Client: The target is methylenetetrahydrofolate reductase from Bacilli: MTLADNSLATPRISNVACGALLKQQLDMRSLVHITCRDRNLIGLQSHLMGLDTLGLTDILAITGDPSKIGDFPGATSVYDLTSFDLIRLIKQFNEGLSFSGKPLGKKTNFSVAGAFNPNVRHIDKAVKRLEKKKNRIRC

The starting minibinder is: SPEERRARELARRMAEAARNGDEKEVQRLAQEALEELTSEEAFEVLLEELADEVQSSDRETSDLLERAIYTIGPGSGVPFAYLANN

Here is the predicted structure of the unmutated complex.
């Protein structure tokens, strides 16, 4: 199941809450999107810790559309990290280190993908292609 | 097609430069690709070749290749997703 992160810069139900319920009630694997738009660096790291705790380890890291195109054009788009930097941070969490290099106390086990040139339809198609390719390669 | 053949050559050269740790050459080739390629199909070939190399390379090489993907991809207009090397 692919779970968007406030698509089109519009507030939506938390994809963490949805992913956790799908895993708990249906034992369903989810691809959880994380944008760089809505959370500062503190919030991004806290968010990753929450995903790890809930066992939601399949991540799609994306930039996210600017807030100016959504319902609240005056809301601040954060972008403390680029999506490339977010992928690096997730890899660093897998090594057991926070952004500053301090120990987390455990290693996470995230599998992270990147995507760009976002259009909702095209992102879905590209991610489905990646999932098929991953299944063929990952016996 | 001639552009698809060129895309594969550029990917091969970027992979070689990345294996040598030569970030400047990787980025120069990425800019060359943006200037030379015009078709969505050629950019898709290039990006897929780079993504495949990411999966078969060590961490340092993969990081340089992922940076090249992020130089080319946004400018190409191609919707694209790839799995990072963990």

Where does it sit?

Consultant: The binder's strand pairs with the target's strand from V112 to F116. Its fourth helix covers the target's F84, I87 and F116, with salt bridges nearby. All structures and outcomes here are model predictions, untested by experiment.

Client: The first round is E44->W/G73->K. What do those binder residues touch?

Consultant: E44, in the third helix, forms a salt bridge with target R129; G73, in the fourth, hydrogen-bonds through its backbone to target N117. The pair is expected to hurt badly, leaving no reliable pose. Losing the charge pair or crowding the glycine's spot could be responsible.

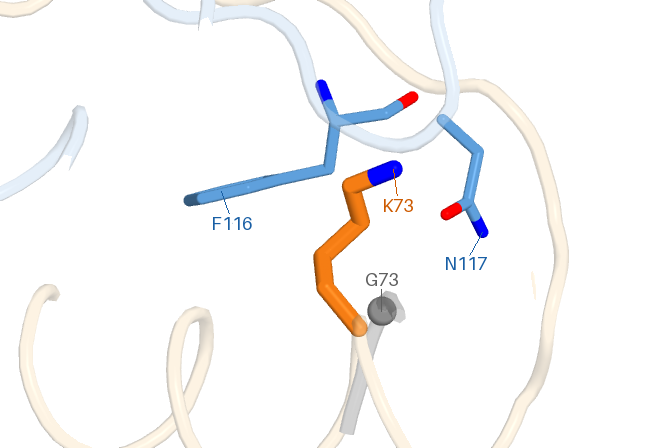
G73->K near target F116 and N117, with the old side chain gray, the new one orange and target residues blue. Only one of the repeated predictions is pictured each time, with dashes for its possible hydrogen bonds; the text counts only contacts that most of the models share.

Client: What about I69->A, in the fourth helix?

Consultant: I69 rests against target F116. The prediction is essentially unchanged, so isoleucine stays. Alanine still reaches F116, suggesting that bulk is dispensable here.

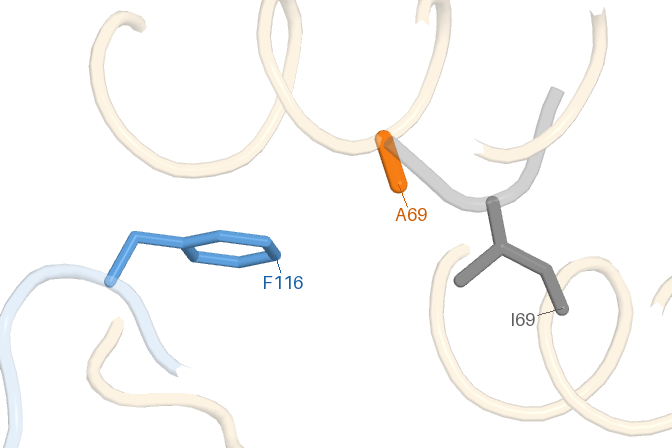
I69->A beside target F116.

Client: And I69->S/A81->L?

Consultant: Besides I69's contact with F116, this alters strand residue A81, which lies against target A115 and A126. It comes out far behind, with no dependable placement. Leucine may overfill a tight space, or polar serine may suit the aromatic ring poorly.

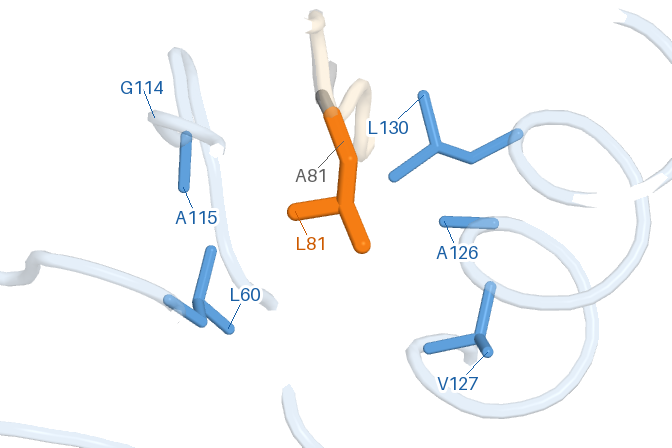
A81->L among target A115, A126 and L130.

Client: What does E66->R/L83->A do?

Consultant: E66, in the fourth helix, pairs with target R88 and K91, while strand residue L83 grazes target S111, V112, A113 and L130. The mutations are expected to hurt greatly, and the pose becomes uncertain. Arginine facing positive charges is a plausible cause, though it isn't tested alone.

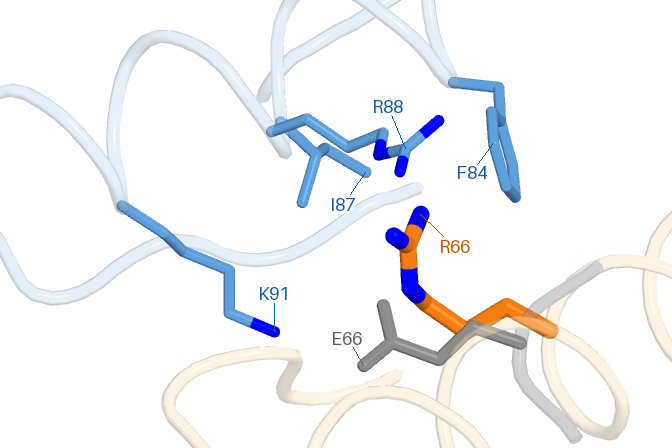
E66->R near target R88 and K91.

Client: How about L47->V/L83->H?

Consultant: L47, in the third helix, touches target F116, and L83 only skims the target. This comes out about level and isn't kept. Valine loses F116 while histidine settles against target L130, so the effects may cancel, or both may be minor.

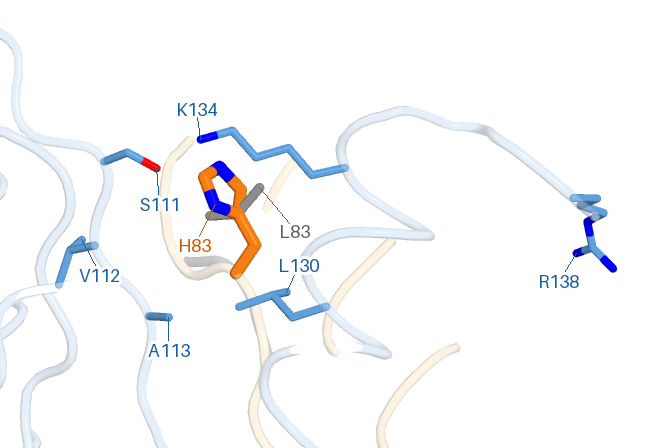
L83->H near target V112, A113 and L130.

Client: And Q55->L, in the third helix?

Consultant: Q55 has no lasting target contact. The mutation comes out behind in the prediction. Leucine reaches target F84 and I87, but the binder's R59 and E66 lose their bridges to target E95 and K91, and R67 leaves F84. The new hydrophobic contact apparently costs more than it brings.

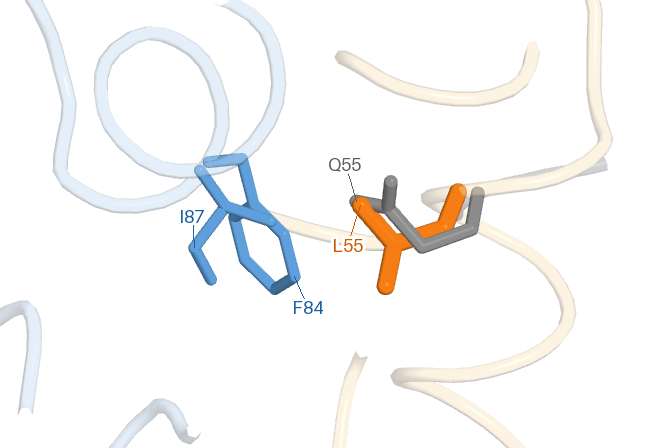
Q55->L near target F84 and I87, with the old binder laid onto the new pose.

Client: What happens with E32->Q?

Consultant: E32, in the second helix, makes no regular contact with the target. The mutation is expected to help, and this becomes the best design so far. Glutamine makes no regular contact either, so the interface doesn't explain the gain.

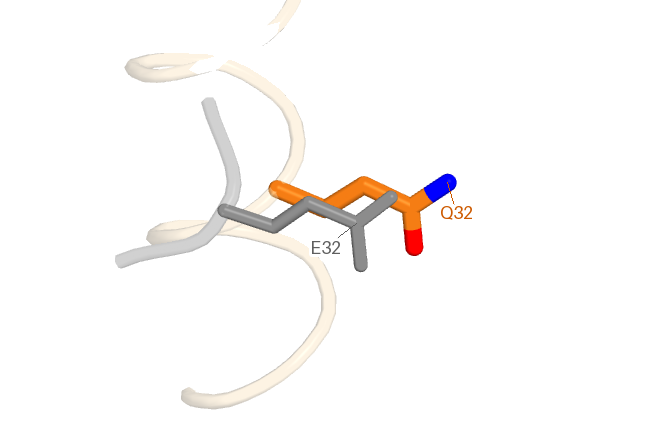
E32->Q, with no target residue close enough to draw.

Client: With Q32 carried forward, what about Y82->W?

Consultant: Strand residue Y82 lies against target G114, and their backbones hydrogen-bond. Tryptophan comes out far behind. It keeps that bond and adds contact with target F116, but the pose shifts and the binder's V78 loses its bond to target N117. The larger ring probably unseats the binder.

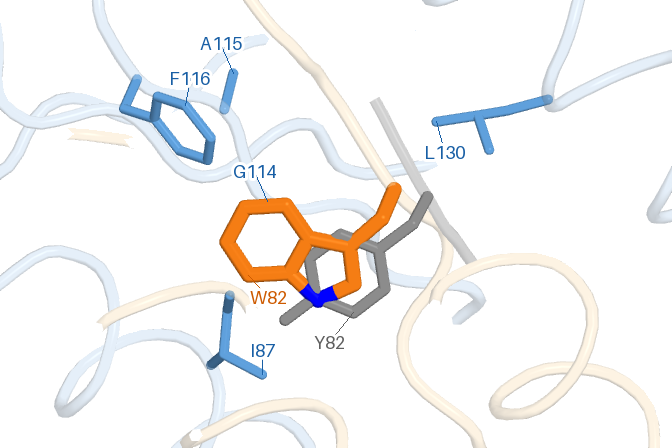
Y82->W near target G114, A115 and F116.

Client: And R67->Y/Y82->W together?

Consultant: R67, in the fourth helix, leans on target F84, and Y82 on G114. Again the design is expected to suffer greatly. Y67 retains F84 and W82 spreads onto target A115 and F116, but the binder's E48 and D52 lose their bridges to target K133, and the N117 bond goes. Tryptophan alone could account for the setback.

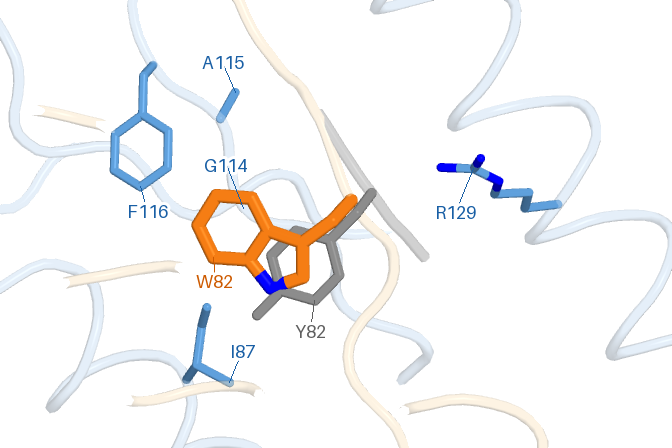
Y82->W near target G114, A115 and F116, with the old binder laid onto the new pose.

Client: How does D63->N fare?

Consultant: In the best design so far, D63 in the fourth helix forms a salt bridge with target R88. Asparagine comes out behind. It still hydrogen-bonds to R88, but the binder's D52 loses target K133. A neutral amide is probably a poorer partner for arginine than a carboxylate.

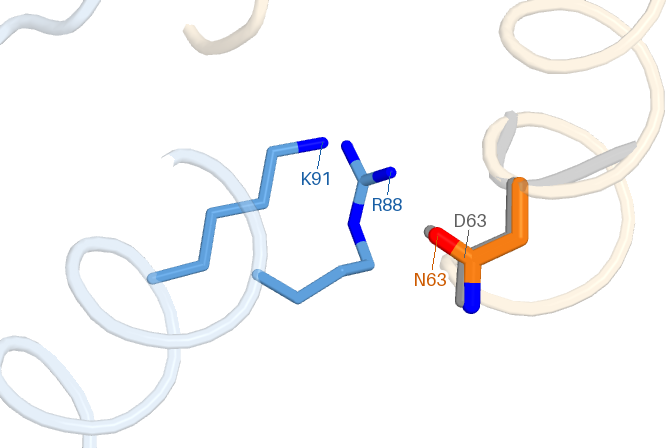
D63->N near target R88 and K91.

Client: What about Y82->R/N85->P?

Consultant: Y82 pairs with target G114, and N85, in the tail, brushes target S111 and V112. These are expected to hurt severely, and no trustworthy pose emerges. Arginine puts charge where a ring sat, and proline constrains the backbone; either could disturb strand pairing.

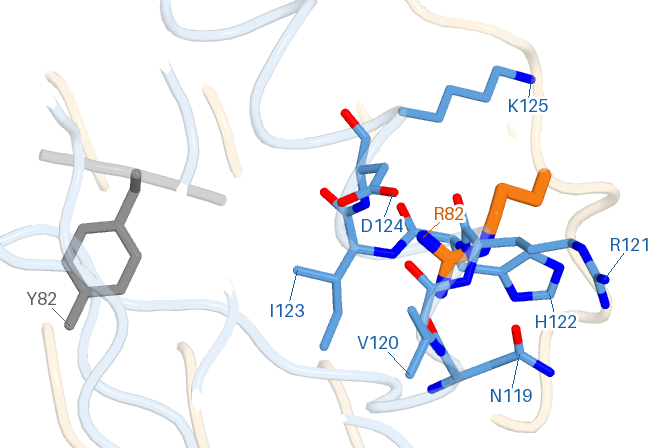
Y82->R near target N119, R121 and H122, with the variant laid onto the earlier design's pose.

Client: And Y82->L alone?

Consultant: It replaces the ring lying over target G114. The design falls far behind in the prediction, without a credible pose. Hydrophobicity alone seems insufficient: a flat ring may be needed to cover the space glycine leaves open.

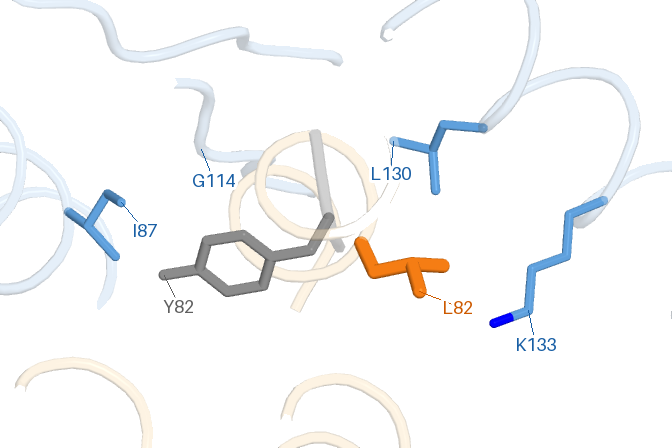
Y82->L near target I87, G114 and L130, with the variant laid onto the earlier design's pose.

Client: What does Y82->E/L83->F give?

Consultant: Y82 sits on target G114, and L83 lightly touches the neighboring strand residues and L130. This comes out far behind, with the placement unresolved. Losing tyrosine could suffice, given the other mutations there, so phenylalanine's effect is unknown.

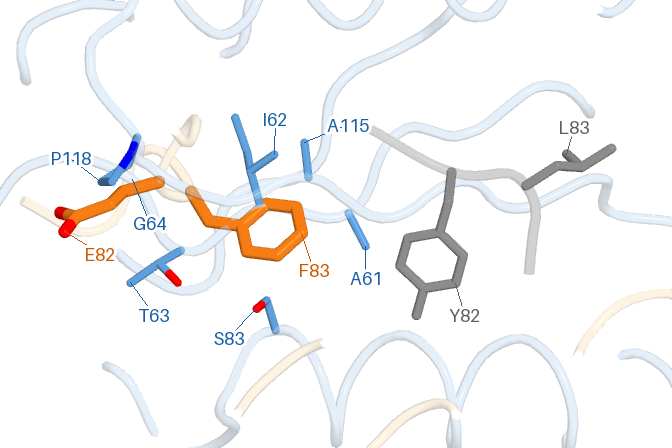
Y82->E/L83->F near target T63, S83 and A115, with the variant laid onto the earlier design's pose.

Client: And D63->S?

Consultant: D63 is the acid facing target R88. Serine is expected to hurt a great deal, and no convincing pose remains. It lacks the charge and is shorter than asparagine, so it may miss even the hydrogen bond.

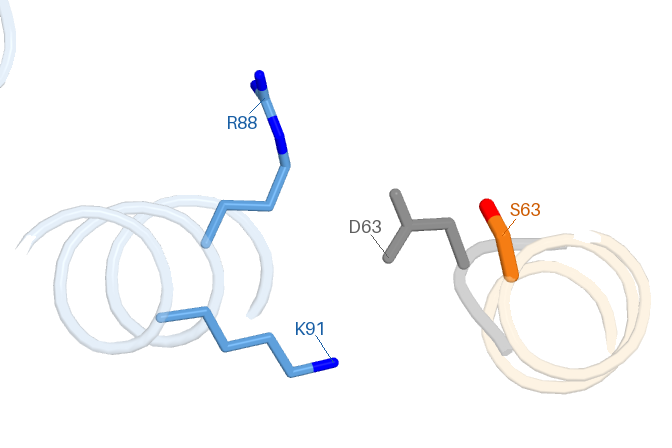
D63->S near target R88 and K91.

Client: How about E48->W/Y70->R?

Consultant: E48, in the third helix, bridges to target K133; Y70, in the fourth, nestles among target F84, I87 and F116. The pair comes out far behind. Tryptophan lies along target R129, L130 and K133, but arginine only grazes target T82, S83 and F84, and the binder's R59 approaches the like-charged target R88. Lost aromatic packing and the lost bridge may both contribute.

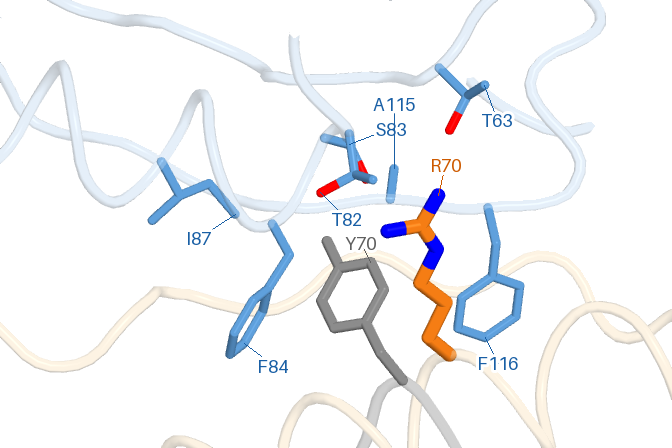
Y70->R near target F84, I87 and F116.

Client: What about P74->E/L83->V?

Consultant: P74, in the fourth helix, contacts target F116, and L83 makes only glancing contacts. Together they come out ahead in the prediction, giving a new best design so far. Glutamate retains F116, and valine fits against target R129, L130 and K133. The binder's Y70 gains target T82, although the K133 bridges and V78's bond to N117 disappear. Valine's preference for strands may help, but neither mutation is isolated.

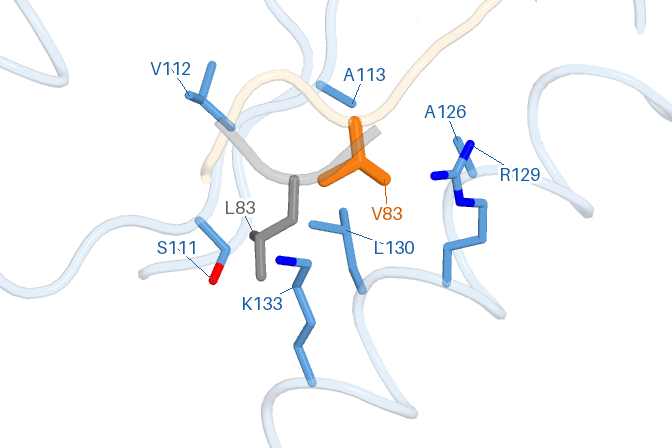
L83->V near target R129, L130 and K133.

Client: Building on that, what does S56->E do?

Consultant: S56, in the third helix, has no persistent target contact. The mutation is expected to hurt. Glutamate finds no partner either. The binder's D63 and N85 gain bonds to target K91, but I69 and F80 leave target F116, and E66 leaves target F84. The cost may lie in that packing, though how the mutation causes it is unclear.

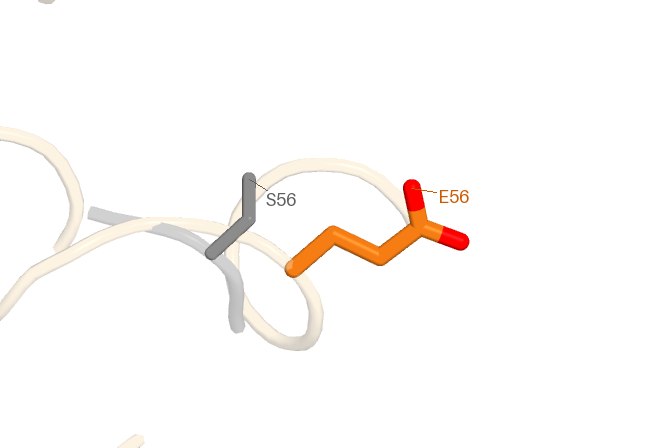
S56->E, with no target residue close enough to draw.

Client: Which design is best overall?

Consultant: The one carrying E32->Q/P74->E/L83->V, which comes out far ahead of the start, with a confidently predicted interface: SPEERRARELARRMAEAARNGDEKEVQRLAQQALEELTSEEAFEVLLEELADEVQSSDRETSDLLERAIYTIGEGSGVPFAYVANN

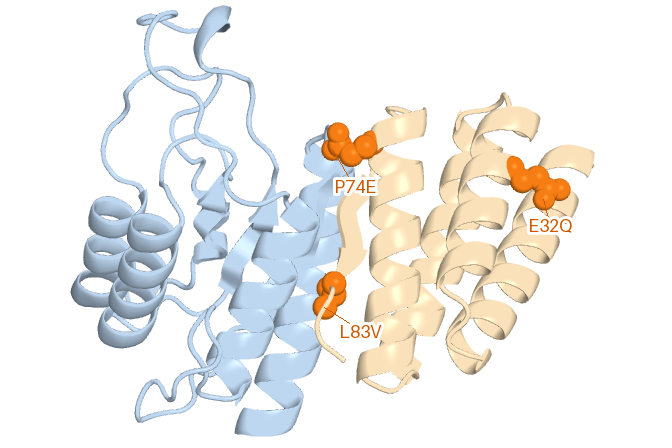
The final complex, with the target pale blue, the binder pale orange and side chains differing from the start as orange spheres.

Client: So what does this target want from a binder?

Consultant: The predictions favor a strand whose backbone pairs with target F116, G114 and V112, here through binder F80, Y82 and A84. They favor tyrosine at binder position 82, since larger, aliphatic and charged replacements all appear in designs that fall far behind. Valine at 83 suits the surface around target L130, and a small residue at 81 looks safest, though both come from paired mutations.

On the binder's fourth helix, they favor aromatic Y70 against target F84 and F116, while position 69 tolerates alanine. They also favor acids at 63 and 66, near target R88 and K91, with the clearer evidence at 63.

Avoid removing those acids, crowding the strand, or adding hydrophobic contacts that displace existing ones. More contact does not by itself mean stronger predicted binding.